# Notebook: reshaping a nanobody against TsaB

The target is TsaB from Paracoccaceae, the dimerization subunit of the tRNA (adenosine(37)-N6)-threonylcarbamoyltransferase complex. The binder is a nanobody, a single antibody domain that reaches its target mainly through three loops, CDR1 to CDR3. Every pose and every effect on binding below comes from a structure prediction model; none was measured in a laboratory.

Target: MPTEPLILGFDTSAAHCAAALLRADKVLATRHEDMKRGQAERLMPLLQDVLQDAGHSWRDLDAIAVGIGPGNFTGIRIAVSAARGLALARKIPAVGVSSFEVMAEHATISGEEGALICIPAPRDQVYLQLFDAHGPRAKPVQIDPAAPDGALGVLGATQVVGAMADPIAQALGITQAKTVDISRIALHIAQIAARKLATGQTIARAAPLYIRPADAAPPSDPPPKVLD

Starting design: EVQLVESGGGLVQPGGSLRLSCTASGMDAMIDQNGWYRQAPGNQRELAATIVAIKWPMYADSVKGRFTISRDKNTVYLQMNSLKPEDTAVYYCHLTDSGYPGKDEWYWGQGTQVTVSS

Folding the sequences together gives this model.
Amino acid sequence: MPTEPLILGFDTSAAHCAAALLRADKVLATRHEDMKRGQAERLMPLLQDVLQDAGHSWRDLDAIAVGIGPGNFTGIRIAVSAARGLALARKIPAVGVSSFEVMAEHATISGEEGALICIPAPRDQVYLQLFDAHGPRAKPVQIDPAAPDGALGVLGATQVVGAMADPIAQALGITQAKTVDISRIALHIAQIAARKLATGQTIARAAPLYIRPADAAPPSDPPPKVLD
Amino acid sequence: EVQLVESGGGLVQPGGSLRLSCTASGMDAMIDQNGWYRQAPGNQRELAATIVAIKWPMYADSVKGRFTISRDKNTVYLQMNSLKPEDTAVYYCHLTDSGYPGKDEWYWGQGTQVTVSS
Repeated sequence: MPTEPLILGFDTSAAHCAAALLRADKVLATRHEDMKRGQAERLMPLLQDVLQDAGHSWRDLDAIAVGIGPGNFTGIRIAVSAARGLALARKIPAVGVSSFEVMAEHATISGEEGALICIPAPRDQVYLQLFDAHGPRAKPVQIDPAAPDGALGVLGATQVVGAMADPIAQALGITQAKTVDISRIALHIAQIAARKLATGQTIARAAPLYIRPADAAPPSDPPPKVLD
Repeated sequence: EVQLVESGGGLVQPGGSLRLSCTASGMDAMIDQNGWYRQAPGNQRELAATIVAIKWPMYADSVKGRFTISRDKNTVYLQMNSLKPEDTAVYYCHLTDSGYPGKDEWYWGQGTQVTVSS
């Protein structure tokens, strides 16, 4: 890995296509486009635009950073597919970064304190993950905020950060809550990936982050087909 | 059980054309990434063409404008026009399938020889 790696980060896990190009600690270019549909058609052209804005080409990249969710599963697959293809084609690493890790950048965690990171889930539920100053401290879970389970509700957190942070904090008796703006998600994805690469961590295969509901049965139907 | 059936390779003169095909059987879902990679003697395997983000074609610079990748359901095609001696290689089909949460599988074909020689 070069001393000042050129890293392209991107995300389609929510209603957007977002990208950022990072060299070491310098932001070279960013783009963020809100959209509900059309991410599959828009992502690759947007990545080309970001590279052109910075005067770079695909050959210059040292790593890919990609949002793995949780979030919209179809959207996440679009980004992960692009990241895997680019990594294989360029023989460079693809680093997966969760939406939890991005939102945790907005938490101020000191000492042995924990921050509970929350992300919207379908059917008015939330995804939660407990972080401390060193990173994730527990596996993520999915809960109903209207009926928090006592066995899952108290993991030693002193603050709640993310979507629905206020009602989650109130339900759990936590006094600190902070809403997070994800407009810089692609930049944070690239920055977190840069840190992971700099530490020499083993880079796992980038894959969509799936949080199985506690009561979900294993799938019994054939997998959905992806056509066209 | 997934099986990849590759066809279309062979010997062709410079300037000629070939069409490679790769049919995936035993898969329930169309793949997230599908494409063609090639390996010339003494070289590492390299991208020729792939489809990423479900529908975006991507080409190596050395084949851009001459090769066209396409897909019809479970079959991936590589149309190779204006072939050059430097296109001589074994061409491998590559497919990945992550059609539902928790599934993350990938496959390589056995390879088909393309030889461009006068």

Residues are counted sequentially along each chain, so binder numbers do not follow an antibody scheme.

The starting design sits on a mostly helical face of TsaB. Its CDR2 supplies a greasy patch: V52 and W56 rest on the target's M44, I54 on I78 and M58 on L86, while A53 makes a backbone hydrogen bond to S81. Charge pairs surround this patch. The binder's D32 in CDR1 meets the target's R77, D104 in CDR3 meets R84 and R205, and D61 in the framework meets R59. Y100 in CDR3 lies against the target's P223 and P224, and framework residues Y37 and L47 cover L88 and A89.

Each design below is compared with the parent sequence, meaning the best design so far.

## Design 1: V52I

V52I — predicted call: better. Position 52 is in CDR2, where valine touches the target's M44 and A82. Isoleucine keeps both and extends to G85 and L86. Nearby, A53 now also touches A82, and K55 touches A40. The likely reason is size: one more carbon gives this nonpolar side chain more surface to bury among nonpolar neighbors. V52I goes into the parent sequence.

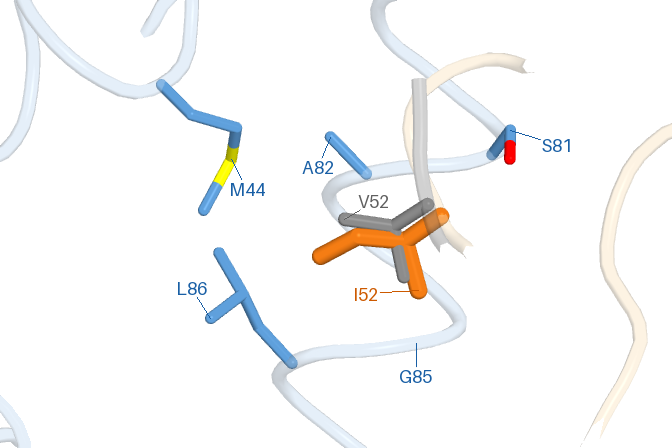
Close-up of V52I near M44, S81, A82, G85 and L86 of the target, with the old side chain gray, the new one orange and the target's residues blue. Dashes in these pictures mark polar contacts in a single prediction; only those that persist from model to model count as bonds in the text.

## Design 2: D104Y

With D104Y in place, predicted binding falls, and by a large margin. D104 is in CDR3, where its negative charge forms salt bridges with two target arginines, R84 and R205. Tyrosine rests on R84 and P208 instead, and both salt bridges are gone. CDR2 loosens as well: A53 loses its backbone hydrogen bond to S81, and I54 moves off I78. A neutral ring probably cannot replace an acid between two positive charges. The parent sequence keeps D104.

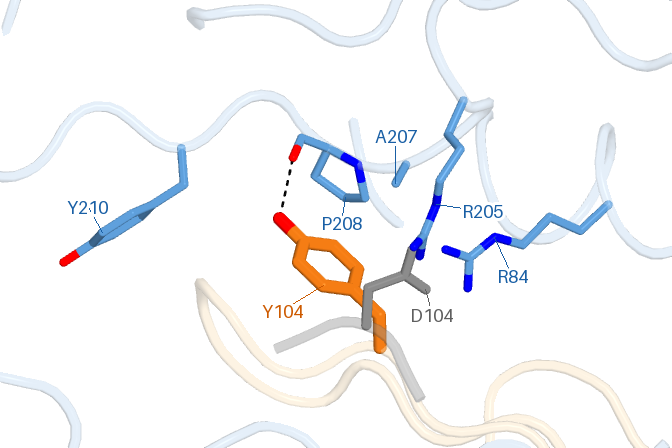
Close-up of D104Y near R84, R205, A207, P208 and Y210 of the target.

## Design 3: A53L/W56F

Probably, A53L/W56F leaves the binder binding the target more tightly, according to the model. Both positions are in CDR2. A53 offers a small contact with the target's A82 and a backbone hydrogen bond to S81; L53 gives up that bond but lies across A40, L43, I78 and A82. W56 covers M44 and P45, and F56 covers these plus Q48 and W58. The pose shifts, costing D32 its backbone hydrogen bond to S81 and moving I54 from I78 to A40 and E41. The larger nonpolar contact at 53 is a plausible gain, but the two changes come together and cannot be ranked. Both are carried forward.

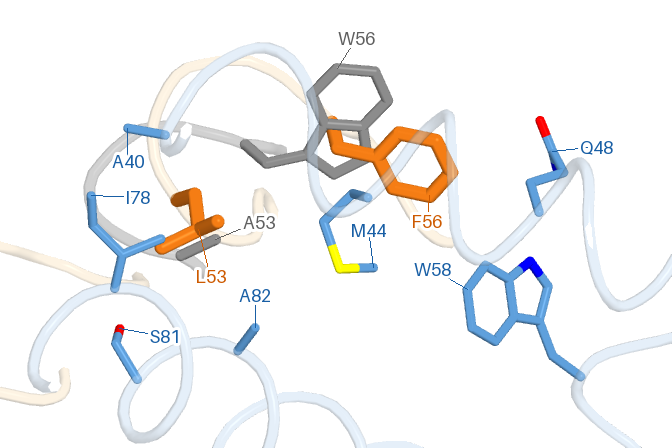
Close-up of A53L and W56F near A40, M44, Q48, W58, I78, S81 and A82 of the target.

## Design 4: L53K/G102A

Against the running best, L53K/G102A is predicted to leave the binder a much poorer binder. In the parent sequence, L53 in CDR2 is surrounded by the target's A40, L43, I78 and A82, while G102 in CDR3 has no lasting contact. The model finds no pose it can trust for the new pair, so the new contacts cannot be read. A lysine charge would be expected to suit those nonpolar neighbors badly, though G102A is not tested separately. Neither change is kept.

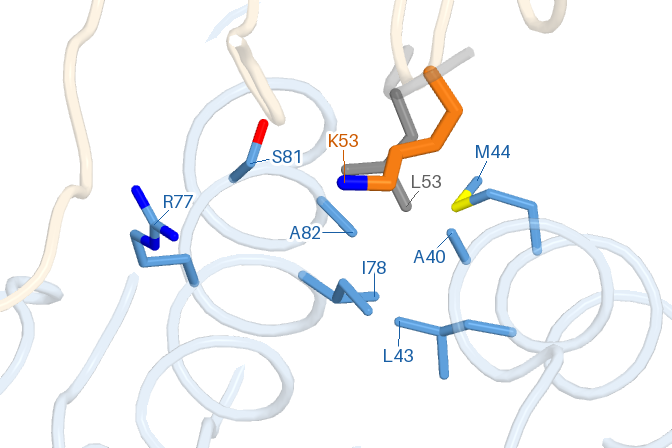
Close-up of L53K near A40, L43, M44, R77, I78, S81 and A82 of the target.

## Design 5: F56L/S98N

With F56L/S98N, the binder appears to bind the target far less tightly in the model. F56 in CDR2 lies on the target's M44, P45, Q48 and W58; S98 in CDR3 only grazes R77 and S81. Again no dependable pose emerges, so nothing shows where L56 or N98 would go. Leucine is nonpolar too, but it lacks the flat aromatic ring, which may matter beside M44 and W58. The paired change at 98 leaves that open. The parent sequence stands.

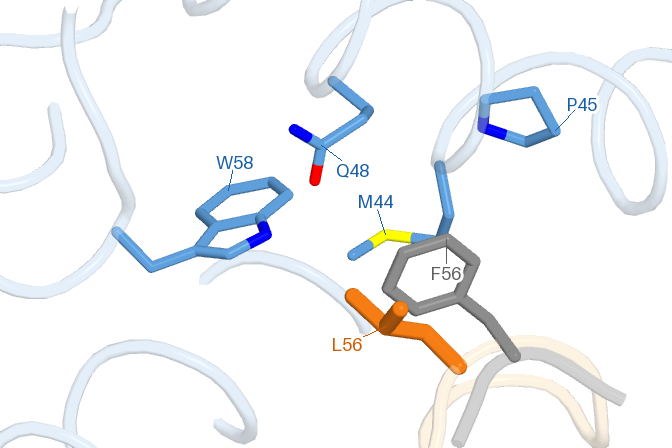
Close-up of F56L near M44, P45, Q48 and W58 of the target.

## Design 6: I52L/Y100F

With I52L/Y100F, the predicted affinity of the binder for the target stays about where it was. At CDR2 position 52, leucine keeps isoleucine's contacts with M44, G85 and L86 but leaves A82, while neighboring L53 gains M44. In CDR3, Y100 only brushes the target's R77 in this pose, and F100 has no lasting contact. Leucine and isoleucine are equal in size and both nonpolar, which probably explains why so little changes. I52 and Y100 remain.

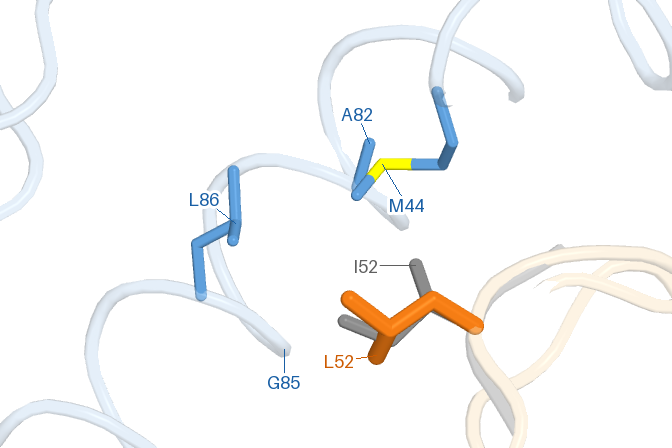
Close-up of I52L near M44, A82, G85 and L86 of the target.

## Design 7: S98L/G102K/W106E

S98L/G102K/W106E — predicted call: better. All three positions are in CDR3. S98 touches R77 and S81 only lightly; L98 settles on V80, S81, R84 and P208, and its backbone hydrogen-bonds to Y210. W106 lies on R205, whereas E106 forms a salt bridge with it. Position 102 has no steady contact before or after. The pose shifts too: M58 gains A89 and R90, while Y37 leaves L88 and A89. An acid facing an arginine is a sensible exchange, but the three changes cannot be separated. All join the parent sequence.

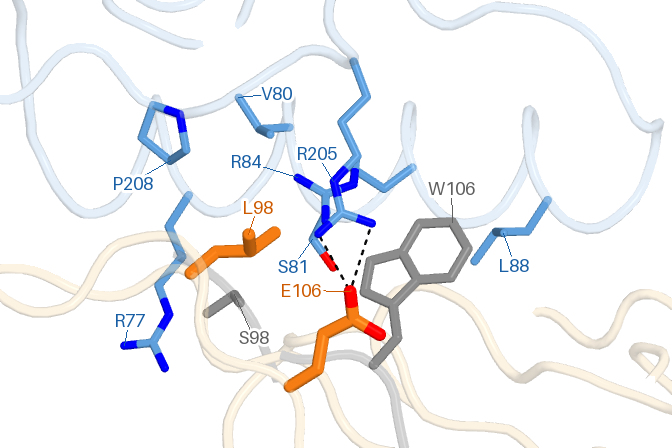
Close-up of S98L and W106E near R77, V80, S81, R84, L88, R205 and P208 of the target.

## Design 8: K55T/K103Q

With K55T/K103Q in place, predicted binding stays about level. K55 in CDR2 no longer has a steady contact in this pose, and neither does T55. In CDR3, K103 rests on the target's Y210. Q103 stays there, and its side chain adds a hydrogen bond to the backbone of P208. That extra bond brings no visible benefit, and the contacts do not say why. The parent sequence keeps both lysines.

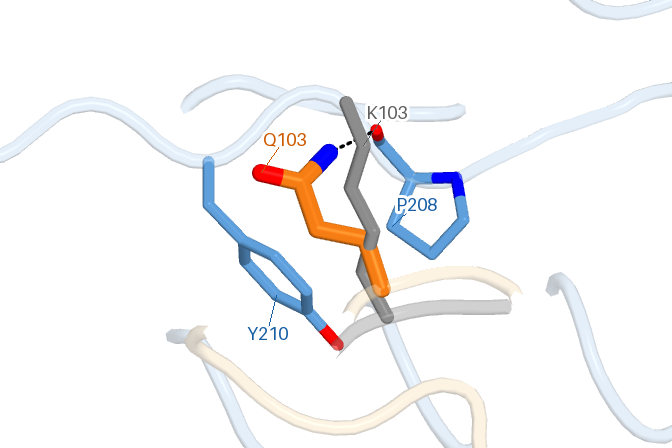
Close-up of K103Q near P208 and Y210 of the target.

## Design 9: K55T/Y100L/D104Q

Probably, K55T/Y100L/D104Q leaves the binder binding the target less tightly, by the model's estimate. Since the pose shifted, Y100 in CDR3 lies against F73, Y210 and R212 and hydrogen-bonds to R212. L100 keeps only F73. Q104 loses the salt bridges that D104 makes with R84 and R205, although E105 picks up R84. Position 55 is again without contact. Losing an acid between two arginines is a likely cost, but the loss at 100 comes with it, so the blame cannot be divided. None of the three is kept.

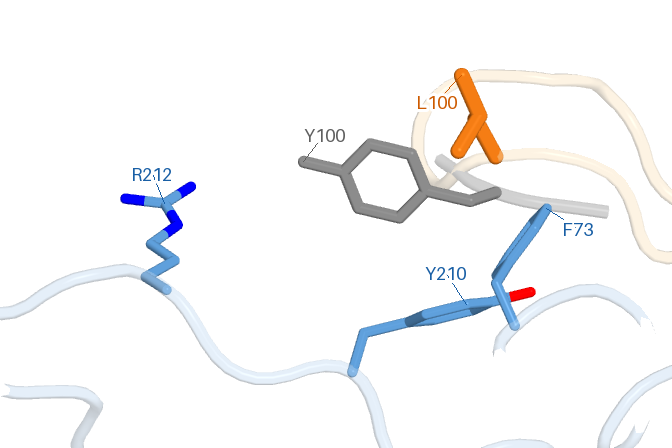
Close-up of Y100L near F73, Y210 and R212 of the target.

## Design 10: T96D/Y100P

Against the running best, T96D/Y100P is predicted to leave the binder a poorer binder. In CDR3, T96 hardly meets the target's R84, while D96 forms salt bridges with R84 and R205. P100, however, only skims F73, and the tyrosine's contacts with Y210 and R212 disappear. L98 also loses its backbone hydrogen bond to Y210, and K103 moves off that residue. The new charge pairs apparently do not make up for these losses, though neither change is seen alone. The parent sequence is unchanged.

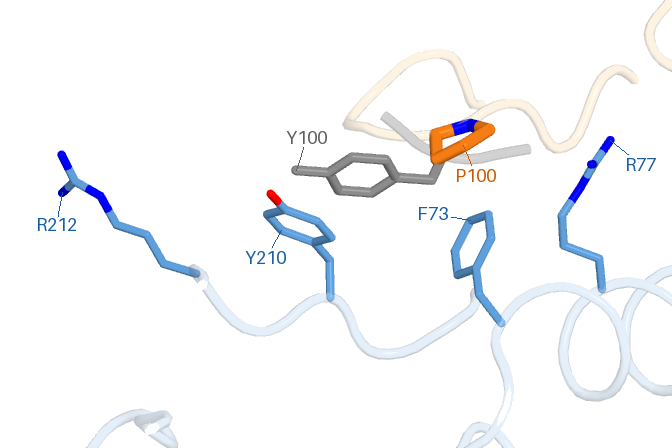
Close-up of Y100P near F73, R77, Y210 and R212 of the target.

## Design 11: I31L/I52V/D104G

With I31L/I52V/D104G, the binder appears to bind the target less tightly in the model. I31 in CDR1 touches R77 and I78 and makes a backbone hydrogen bond to S81; L31 has only a faint contact with S81. In CDR2, V52 keeps M44, A82 and G85 but loses L86. In CDR3, G104 has no side chain to pair with R84 and R205. Every site gives something up, so the decline is unsurprising, but its main source stays unknown. I31, I52 and D104 remain.

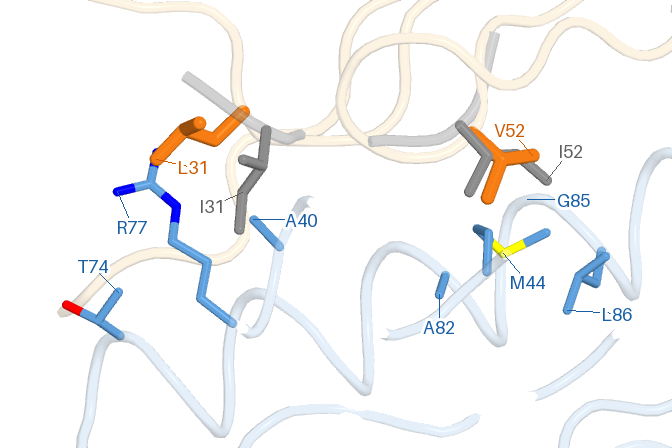
Close-up of I52V and I31L near A40, M44, T74, R77, A82, G85 and L86 of the target.

## Design 12: A29G/D32L

With A29G/D32L, the predicted affinity of the binder for the target rises. Both positions are in CDR1. Residue 29 has no steady contact in either form. D32 forms a salt bridge with the target's R77; L32 gives that up and lies over R77, I78 and S81. As the pose shifts, D28 gains a backbone hydrogen bond to R77, and the side chain of Y37 hydrogen-bonds to the backbone of A89, while M58 leaves A89 and R90. Nonpolar contact with I78 may repay the lost charge pair, though A29G is not isolated. Both changes are carried forward.

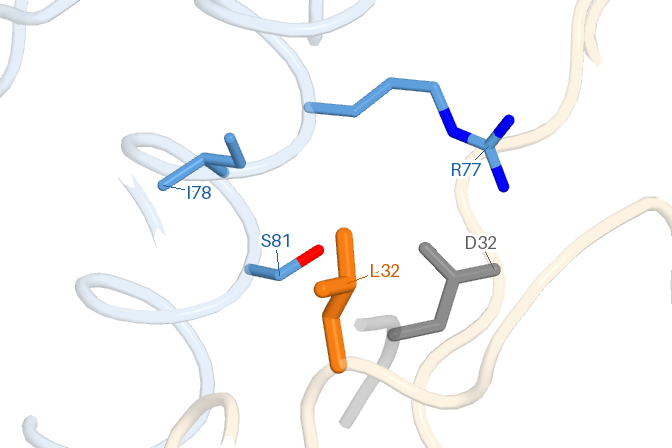
Close-up of D32L near R77, I78 and S81 of the target.

## Design 13: Y100H

Y100H — predicted call: worse. This is a single change, in CDR3. Y100 lies against the target's F73 and Y210, but H100 reaches neither and only grazes R77. L32 loses R77 and I78, and D28 loses its backbone hydrogen bond to R77. New hydrogen bonds from Q33 and T96 to S81 do not rescue the design. The smaller, more polar histidine probably replaces the tyrosine's contacts poorly. Y100 stays.

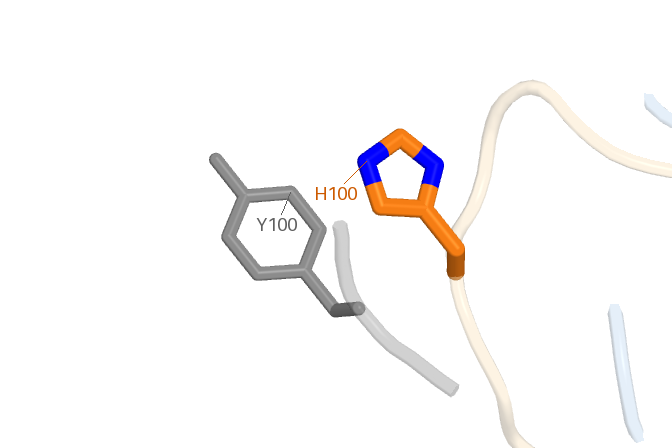
Close-up of Y100H, with the old binder laid onto the new pose; no target residue is close enough to be drawn.

## Design 14: L32K/T50V/G99T

With L32K/T50V/G99T in place, predicted binding falls steeply. In CDR1, L32 covers R77, I78 and S81, while K32 has little more than a glancing contact with S81. V50 in CDR2 remains marginal, near G85 and A89. T99 in CDR3 gains a backbone hydrogen bond to R77. The pose shifts, and Y37 leaves L88. A lysine near the target's R77 sets like charges close together, a probable penalty, but the three changes are not separated. All are dropped.

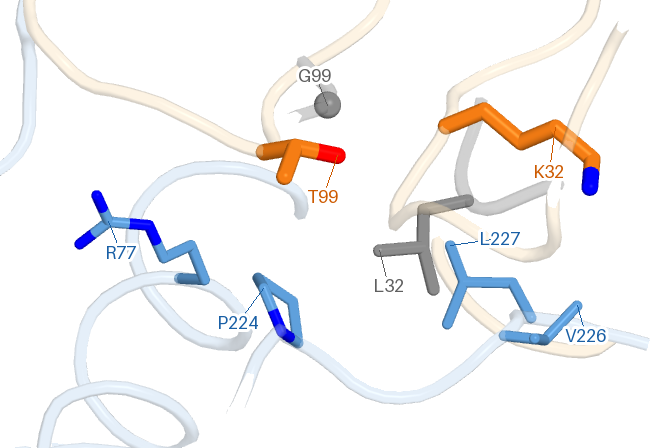
Close-up of L32K and G99T, with the old binder laid onto the new pose, near R77, P224, V226 and L227 of the target.

## Design 15: Y100E

Probably, Y100E leaves the binder binding the target about as tightly, in the model's view. In CDR3, E100 exchanges the tyrosine's contacts with F73 and Y210 for a salt bridge with R212. P101 moves onto Y210, while R45 in the framework loses its backbone hydrogen bond to K91. Opposite charges at R212 plausibly offset the lost aromatic contact. With no clear gain, the parent sequence keeps Y100.

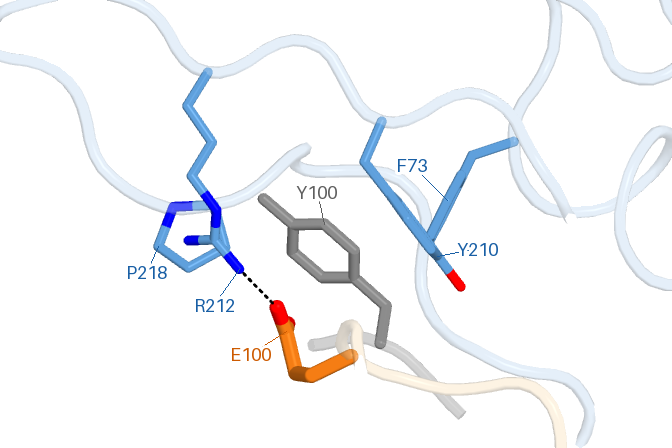
Close-up of Y100E near F73, Y210, R212 and P218 of the target.

## Design 16: I52Y

Against the running best, I52Y is predicted to leave the binder a far poorer binder. I52 in CDR2 sits among the target's M44, A82, G85 and L86. Y52 has none of these contacts: the binder takes a different pose, with the new ring against D166, P167 and Q170. Tyrosine is bulkier and more polar than isoleucine, and probably does not fit the original spot. I52 remains.

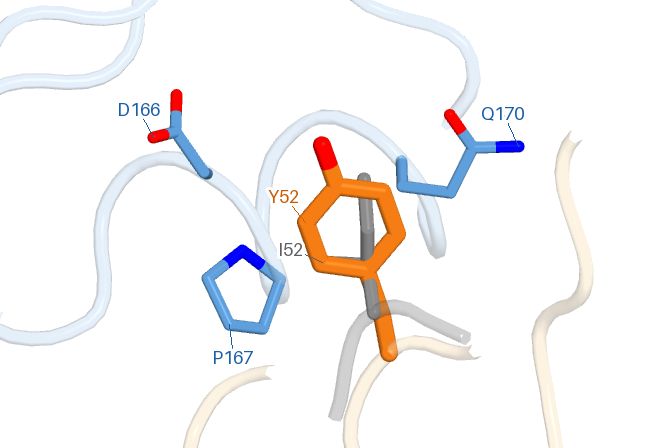
Close-up of I52Y, with the old binder laid onto the new pose, near D166, P167 and Q170 of the target.

## The best design

The overall best is the parent sequence set at design 12, which carries V52I, A53L/W56F, S98L/G102K/W106E and A29G/D32L. It is predicted to bind far better than the starting design, and its modelled interface is confident.

Final design: EVQLVESGGGLVQPGGSLRLSCTASGMDGMILQNGWYRQAPGNQRELAATIILIKFPMYADSVKGRFTISRDKNTVYLQMNSLKPEDTAVYYCHLTDLGYPKKDEEYWGQGTQVTVSS

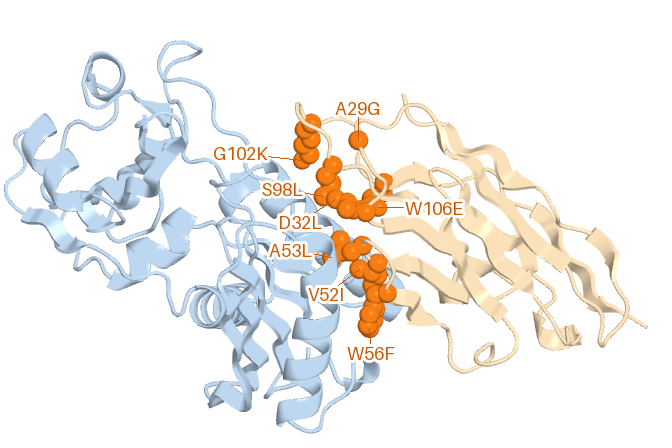
The whole final complex, with the target pale blue, the binder pale orange and the side chains that differ from the start shown as orange spheres.

## What this target wants from a binder

The predictions favor a nonpolar CDR2 laid over the target's helices. Position 52 wants a mid-sized aliphatic side chain: isoleucine beats valine when changed alone, leucine looks equivalent alongside Y100F, and tyrosine displaces the whole binder. Leucine suits position 53 and phenylalanine position 56, although both arrived together; lysine at 53 and leucine at 56 each appear in much poorer designs that also carry another change.

In CDR1, leucine at 32 is favored over aspartate, and lysine there is best avoided near R77, with the caution that each result includes other changes.

CDR3 faces arginines, and acids suit it. D104Y alone is costly, and the designs with glutamine or glycine at 104 also fall, though in company. In the final model the pairing with R84 comes from E105 and E106, so the acidic character of this stretch may matter more than any one residue. Leucine at 98 is part of a favorable trio. Position 100 accepts tyrosine or glutamate, which reach the target in different ways, but not histidine; leucine and proline appear only in weaker combinations.

Above all, the predictions favor filling the greasy patch without overfilling it, and placing negative rather than positive charge beside the target's arginines.